The target is a serine protease from a Gammaproteobacteria bacterium, and the sequence shown may be a single domain of the protein. The site is a helix and the loops around it, which together offer a mix of hydrophobic, polar and acidic side chains.

Target sequence: MQLTGSGTGFVVSAEGHILTNHHVIDSCARQTFQIRGNAAVDATVLSSNAATDLALLSADISTTPATFSGTQSVRLGDEVIVFGFPLAGDLSSQGNLTNGIVSALSGLDDDLSRLQMTAQIQPGNSGGPVMNRSGEIMGVVVETANDEFFREQRGTDVQNLNFAIRDYIATSFLETNNINYETSAGESADQSIADIAEAAQQFTGIIMCYR

Starting binder, a 94-residue minibinder: QKLSESEKQFIKFLKYLLKLLKKYGFPKKAQKELEKLLKKFEKKGLSLKEALKIIEKFLKKIEKIDKNNPKVQNLVEMMRGFLKYIEFQIPANQ

Computed backbone of the complex, before any changes:
Amino acid sequence: MQLTGSGTGFVVSAEGHILTNHHVIDSCARQTFQIRGNAAVDATVLSSNAATDLALLSADISTTPATFSGTQSVRLGDEVIVFGFPLAGDLSSQGNLTNGIVSALSGLDDDLSRLQMTAQIQPGNSGGPVMNRSGEIMGVVVETANDEFFREQRGTDVQNLNFAIRDYIATSFLETNNINYETSAGESADQSIADIAEAAQQFTGIIMCYR
Amino acid sequence: QKLSESEKQFIKFLKYLLKLLKKYGFPKKAQKELEKLLKKFEKKGLSLKEALKIIEKFLKKIEKIDKNNPKVQNLVEMMRGFLKYIEFQIPANQ
């Protein structure tokens, strides 16, 4: 089998369930998940939803899972922190962290399953966590599909329109699949961005797709 | 009477659901049923809790139209997630 692509995923349960995008795994004959400093493990696709672009994997992995925001309330201008592995196949990378704000509460054509943010996203970030200032999950990264739109309209390579799947879409997907995910008790105190990044490294890994 | 934030969000949800039913070619009867609910809710003929129960039953009907179609199943699951989100936004004493 040959490596044909990569993305980001994150652990959402103590049982080793992993959330990522549907498009990261939909063409794979085999997929692996690897947190930096650990061996890569085979992952099994339990469920996926092409409409939302979410996929649920299971792997033999033990780590502290991500915690979802208990408020699930998102407003324009809320801070976002994004972590993932933008370079395919380069596990030696410590990951990439970017930040920004929520710039729209829907995707293109008023897609209510998504929000727009100013945080810079690379293709390998797809499926990774979008976190608030408390380090809680508020969304799931979707690789921008709109570089063509900006090139056609403006002829530039710079892109500031990036999207995430809304947290309530992700938690609904997990609940439909009977996943015991963790949610904060309510509003939580802000953490430093460095502490959020350190925590994210414990539950975020590279998904490698083999065909 | 001014609409609460949760009521505004629910109206956006109903409009989005109607858009998707049209996009995926669901029966005109189903589309008109949803339009009637939207109009009645906008005129304050239903409370938000009453409207949520009606839309939950409506989604069960939609699922049964083509219960074996993965796109229908995925759409219904996505919409139920959004309904739960709206319900979460309602203060406990309403």
């Amino acid at each position: 089998m040959q490596l044909t692509g990569s993305g980001t995923g994150f652990v959402v349960s103590a049982e080793g369930h992993i959330l990522t995008n549907h498009h990261v795994i939909d063409s794979c004959a085999r997929q692996t998940f690897q947190i930096r400093g650990n061996a890569a493990v085979d992952a099994t696709v339990l469920s996926s939803n092409a409409a939302t672009d979410l996929a649920l994997l299971s792997a033999d992995i033990s780590t502290t899972p991500a915690t979802f925001s208990g408020t699930q309330s998102v407003r324009l201008g809320d801070e976002v922190i994004v972590f993932g592995f933008p370079l395919a196949g380069d596990l030696s990378s410590q990951g990439n962290l970017t930040n920004g704000i929520v710039s729209a509460l829907s995707g293109l054509d008023d897609d209510l399953s998504r929000l727009q943010m100013t945080a810079q996203i690379q293709p390998g970030n797809s499926g990774g966590p979008v976190m608030n200032r408390s380090g809680e999950i508020m969304g799931v990264v979707v690789e921008t599909a709109n570089d063509e739109f900006f090139r056609e309209q403006r002829g530039t390579d710079v892109q500031n329109l990036n999207f995430a799947i809304r947290d309530y879409i992700a938690t609904s997907f997990l609940e439909t699949n009977n996943i015991n995910y963790e949610t904060s008790a309510g509003e939580s105190a802000d953490q430093s961005i460095a502490d959020i990044a350190e925590a994210a490294q414990q539950f975020t890994g590279i998904i490698m797709c083999y065909r | 009477q001014k609409l609460s934030e949760s009521e505004k969000q629910f109206i956006k949800f109903l409009k989005y659901l109607l858009k998707l039913l049209k996009k995926y070619g669901f029966p005109k009867k189903a589309q008109k049923e949803l339009e009637k609910l939207l109009k009645k809710f906008e005129k304050k003929g239903l409370s938000l809790k009453e409207a949520l129960k009606i839309i939950e039953k409506f989604l069960k009907k939609i699922e049964k139209i083509d219960k074996n179609n993965p796109k229908v199943q995925n759409l219904v699951e996505m919409m139920r997630g959004f309904l739960k989100y709206i319900e979460f936004q309602i203060p406990a004493n309403q």

All structures and binding effects described here are computed, not measured. The binder meets the site with its first and fourth helices. Each mutant is made from the best design so far, called the incumbent, and is compared with it.

The first mutation is Tyr85 to Met, in the binder's fourth helix, where the tyrosine rests against target Tyr168. The mutant is predicted to bind about as tightly as the incumbent and is not kept. Methionine also rests against Tyr168, which suggests that this contact does not require an aromatic ring.

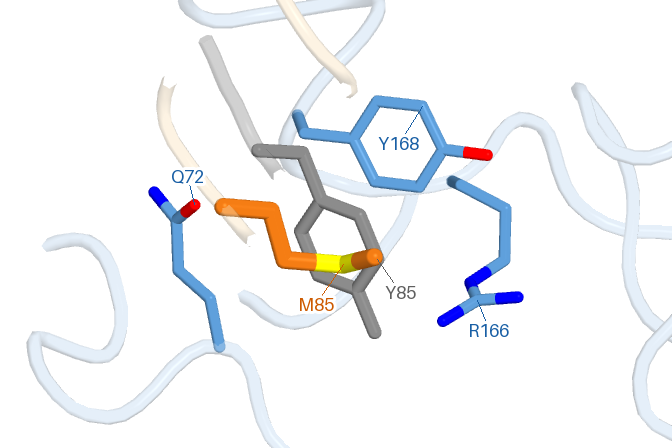
Binder Tyr85 to Met near target Gln72, Arg166 and Tyr168, with the old side chain gray, the new one orange and target residues blue. In every panel, a dashed line is a polar contact in that particular model; the discussion ignores those that don't recur across predictions.

Binder Lys12, in the first helix, only grazes target Leu112 and is mutated to Tyr. The prediction is worse binding, so the lysine stays. The mutant cannot be placed on the target with confidence, and the lysine's marginal contact does not explain why.

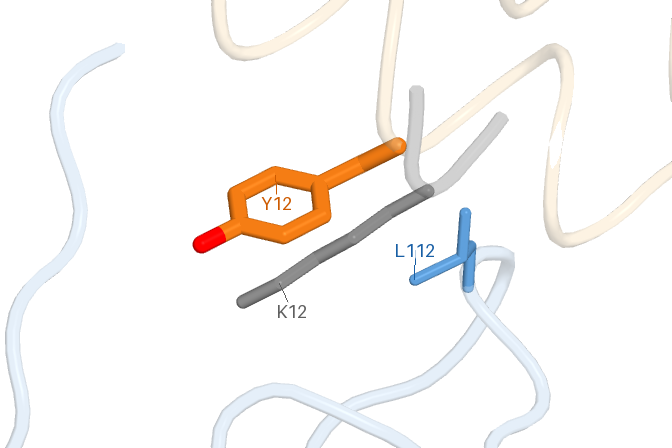
Binder Lys12 to Tyr, with target Leu112.

Next is Phe82 to Asp, in the fourth helix, where the binder's ring lies against target Leu112 and Tyr168. This mutant is the weaker binder in the model and is discarded. No reliable complex emerges, probably because a short, charged side chain cannot cover two hydrophobic neighbours and is costly to bury between them.

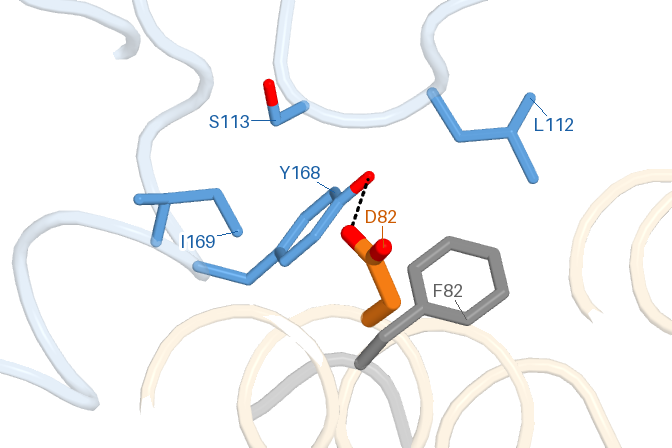
Binder Phe82 to Asp, with target Leu112, Ser113, Tyr168 and Ile169.

Binder Tyr16, in the first helix, hydrogen-bonds to target Asp111 and presses against both that residue and Leu112. Changing it to Asn gives a mutant predicted to bind less tightly, and the incumbent stands. Its position on the target is uncertain. Asparagine can donate a hydrogen bond, but it probably lacks the reach and broad surface of tyrosine.

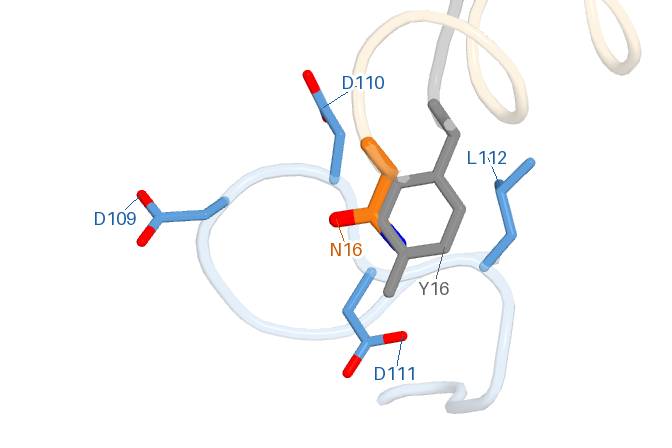
Binder Tyr16 to Asn, with target Asp109, Asp110, Asp111 and Leu112.

Lys84 to Arg alters a fourth-helix residue of the binder that forms a salt bridge with target Glu175. The prediction is essentially no change, and the lysine is retained. Arginine keeps the salt bridge and adds a hydrogen bond to target Ser172, apparently for no net gain.

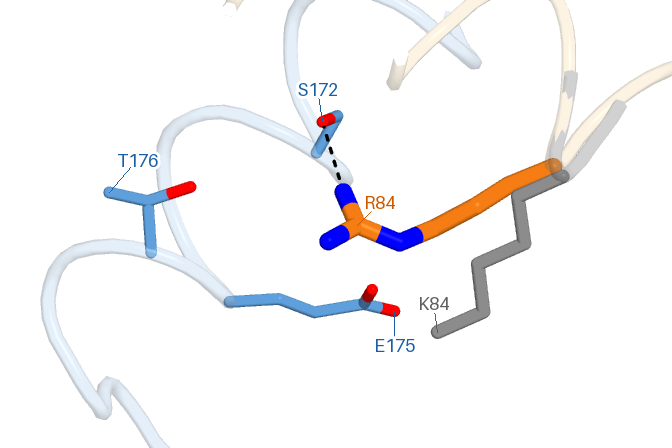
Binder Lys84 to Arg, with target Ser172, Glu175 and Thr176.

One turn further along, binder Phe88 leans on target Thr71 and is mutated to Arg. The mutant is modelled as the stronger binder and becomes the incumbent. The arginine only brushes target Gly70, Thr71 and Glu175, so direct contacts do not account for the gain. A positive charge may suit this polar edge, near an acidic residue, better than a hydrophobic ring does.

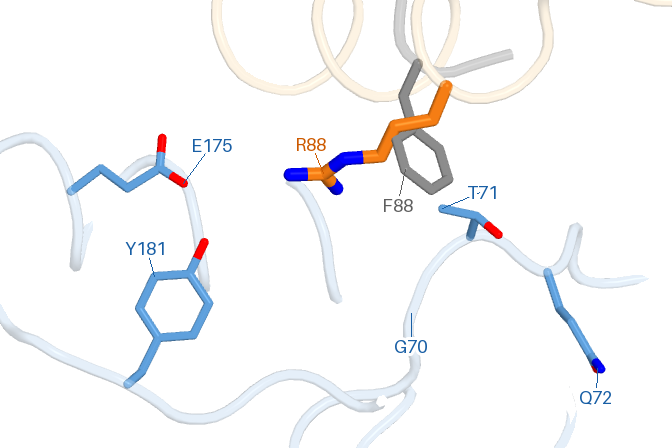
Binder Phe88 to Arg, with target Gly70, Thr71, Gln72, Glu175 and Tyr181.

Binder Asn74, early in the fourth helix, sits against target Ala51 in the incumbent. The Asn74 to Ser mutant is expected to bind about equally well and is not adopted. Serine hydrogen-bonds to target Asn49, while binder Gln89 now touches target Gln72 and bonds to its backbone. Either small polar residue seems to serve at position 74.

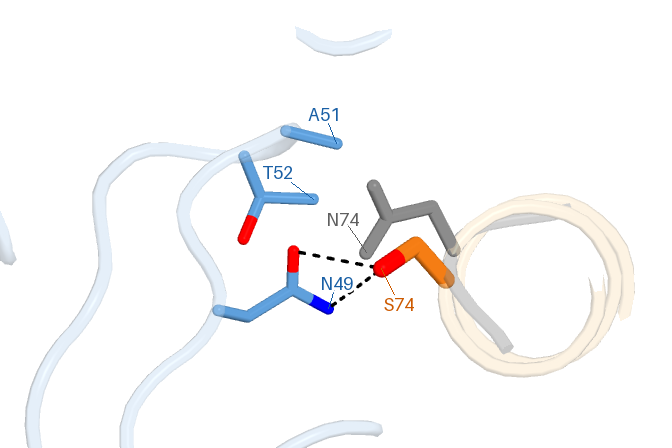
Binder Asn74 to Ser, with target Asn49, Ala51 and Thr52.

Glu77 to Ile changes another fourth-helix position. The binder's glutamate hydrogen-bonds to target Asn49 and lies against Phe173, and its backbone bonds to target Ser172. The prediction is much better binding, and the mutation is carried forward. Isoleucine keeps the backbone bond and nestles against target Thr52, Ser172 and Phe173, while binder Tyr85 gains a hydrogen bond to target Arg166. A branched hydrocarbon probably fits beside the phenylalanine far better than a carboxylate, which must shed water to sit there.

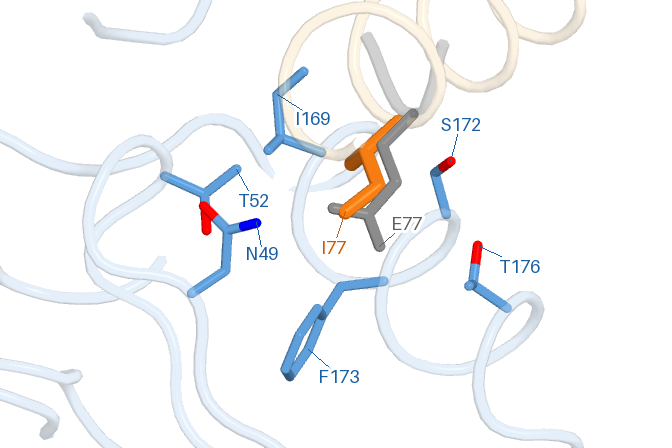
Binder Glu77 to Ile, with target Asn49, Thr52, Ile169, Ser172, Phe173 and Thr176.

Binder Lys84, still paired with target Glu175, is now mutated to Ile. This mutant is computed to be the weaker binder and is set aside. Isoleucine hardly reaches Glu175, and the contacts of binder Ile77 with the surface of target Ser172 and of binder Tyr85 with target Arg166 are lost. In this background, the salt bridge seems to go without anything replacing it.

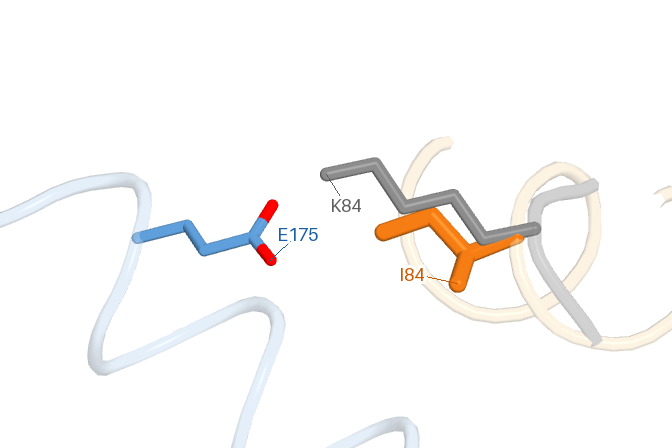
Binder Lys84 to Ile, with target Glu175.

Met78 to His replaces a fourth-helix side chain of the binder that lies against target Ser113 and Ile169. The mutant is predicted to bind less tightly, so methionine remains. Histidine keeps both contacts and hydrogen-bonds to Ser113, and binder Phe82 gains contact with target Leu112. However, binder Asn74, Ile77 and Tyr85 lose interactions with target Thr52, Ser172 and Arg166, respectively. The rigid, polar ring may seat the helix less well than flexible methionine.

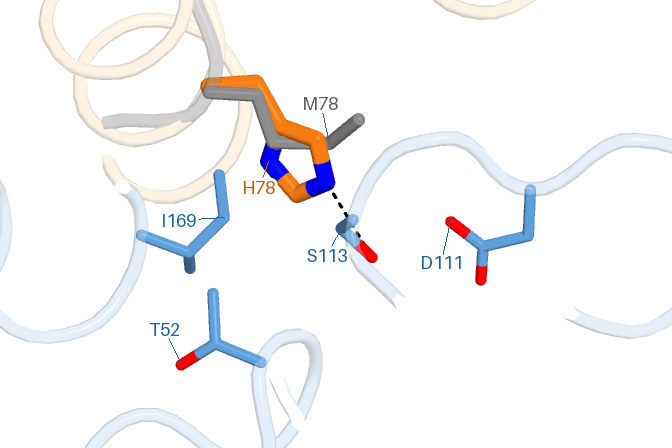
Binder Met78 to His, with target Thr52, Asp111, Ser113 and Ile169.

Binder Tyr16, which spans target Asp110, Asp111 and Leu112 and hydrogen-bonds to Asp111, is mutated to Asp. Binding is expected to be worse, and the mutation is dropped. Aspartate makes no lasting contact with the target. Binder Arg80 picks up target Ser172 and Glu175, but binder Asn74 and Tyr85 lose contacts. As with asparagine, the side chain is probably too short, and the acidic loop may also repel its charge.

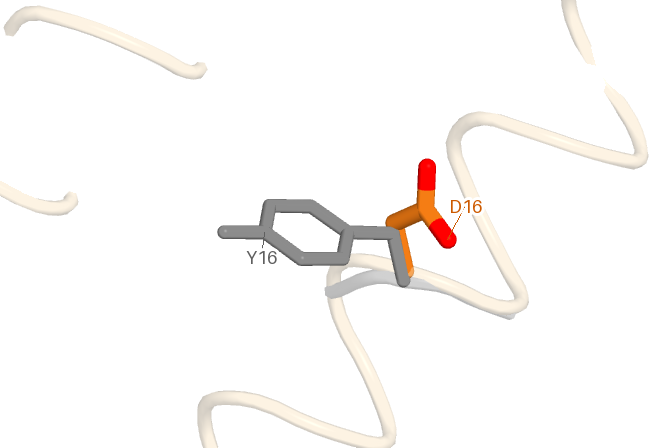
Binder Tyr16 to Asp, with the old binder laid onto the new pose and no target residue close enough to draw.

Gly81 to Val adds a side chain in the binder's fourth helix, where the glycine lightly touches target Tyr168 and Ser172. The model makes this a much weaker binder, and the incumbent is unchanged. No trustworthy pose is found. The binder's helix probably approaches the target's so closely here that a branched side chain has no room.

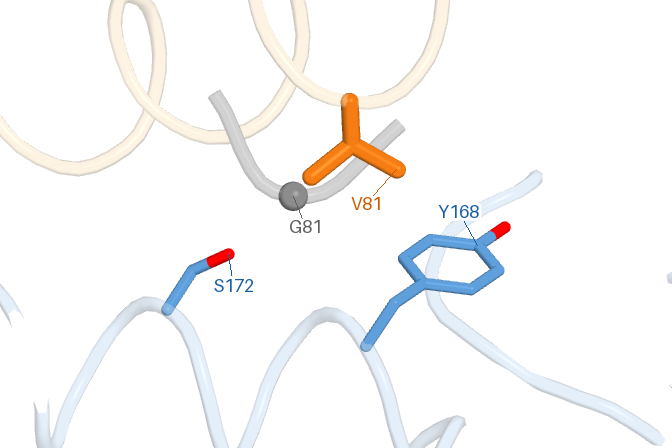
Binder Gly81 to Val, with target Tyr168 and Ser172.

Binder Tyr85 now contacts target Gln72, Ser73 and Tyr168, and hydrogen-bonds to target Arg166 and the backbone of target Val74. The Tyr85 to Glu mutant is predicted to bind more tightly and takes over as the incumbent. Glutamate hydrogen-bonds to target Ser73 and still rests on Tyr168. Binder Phe82 gains contact with target Leu112, and binder Arg88 settles against target Thr71 and bonds to the backbone of Ser69. Since methionine was neutral earlier, losing the ring is unlikely to be the whole reason, and the polar tip may help seat this end of the helix.

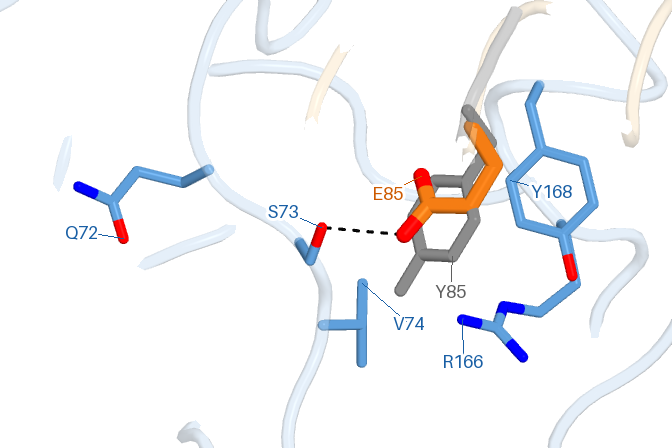
Binder Tyr85 to Glu, with target Gln72, Ser73, Val74, Arg166 and Tyr168.

Tyr16 to Leu returns to the binder residue that covers target Asp110, Asp111 and Leu112 and bonds to Asp111. The prediction is much worse binding, and tyrosine is kept. Leucine finds no stable partner. Binder Phe13 leaves target Leu112, binder Lys19 loses its bond to the backbone of target Asp109, and the backbone of binder Pro70 loses its bond to target Asn49. Taken with asparagine and aspartate, this suggests that the position needs tyrosine's combination of length, ring and hydroxyl.

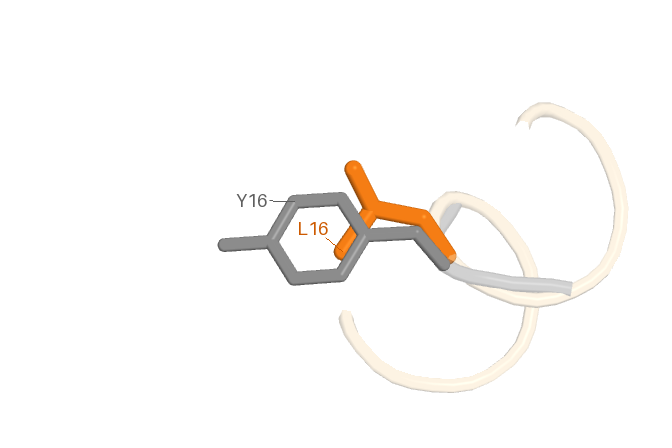
Binder Tyr16 to Leu, with the old binder laid onto the new pose and no target residue near enough to show.

Lys84 to Ile is tested again, now with Glu85 beside it in the binder. Here the lysine lies along target Glu175, forms a salt bridge with it and hydrogen-bonds to target Tyr181. The mutant is modelled as neither stronger nor weaker, and the incumbent is retained. This time isoleucine reaches target Tyr168 and Ser172. Binder Arg80 and Arg88 gain contacts, while binder Pro70, Ile77 and Met78 lose some. The new packing may offset the lost salt bridge, so the cost of this mutation appears to depend on its neighbours.

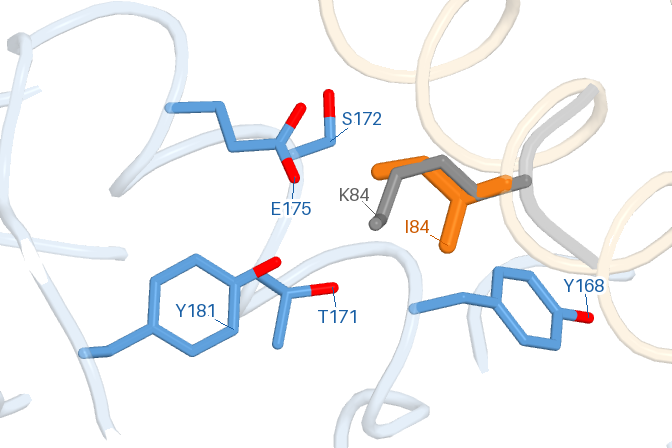
Binder Lys84 to Ile, with target Tyr168, Thr171, Ser172, Glu175 and Tyr181.

The best design overall carries Glu77 to Ile, Tyr85 to Glu and Phe88 to Arg. It is predicted to bind far better than the starting binder, and its interface is modelled with confidence.

Final binder: QKLSESEKQFIKFLKYLLKLLKKYGFPKKAQKELEKLLKKFEKKGLSLKEALKIIEKFLKKIEKIDKNNPKVQNLVIMMRGFLKEIERQIPANQ

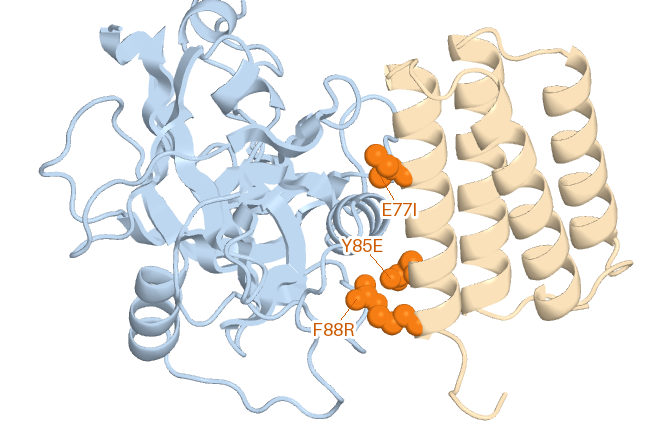
The whole final complex, with the target pale blue, the binder pale orange and the side chains that differ from the start as orange spheres.

For this target, the predictions favor a helix with a close-fitting, hydrophobic centre. That means Ile77 against target Thr52 and Phe173, Met78 against target Ile169, Phe82 against target Leu112 and Tyr168, and Gly81 where the two helices meet. On the binder's first helix, they favor Tyr16, covering the target's acidic loop and bonding to Asp111.

At the edge, they favor charged side chains: Glu85 toward target Ser73, and Arg88, which in the final model bonds to the backbone of target Ser69 and Gln72 and forms a salt bridge with target Asp167. Lysine or arginine at binder position 84 pairs with target Glu175, while isoleucine there at best breaks even. Position 74 accepts asparagine or serine. The predictions argue against a carboxylate at binder position 77 or 82, histidine at 78, valine at 81, tyrosine at 12 and shorter side chains at 16, and they show that an added hydrogen bond does not by itself improve a design.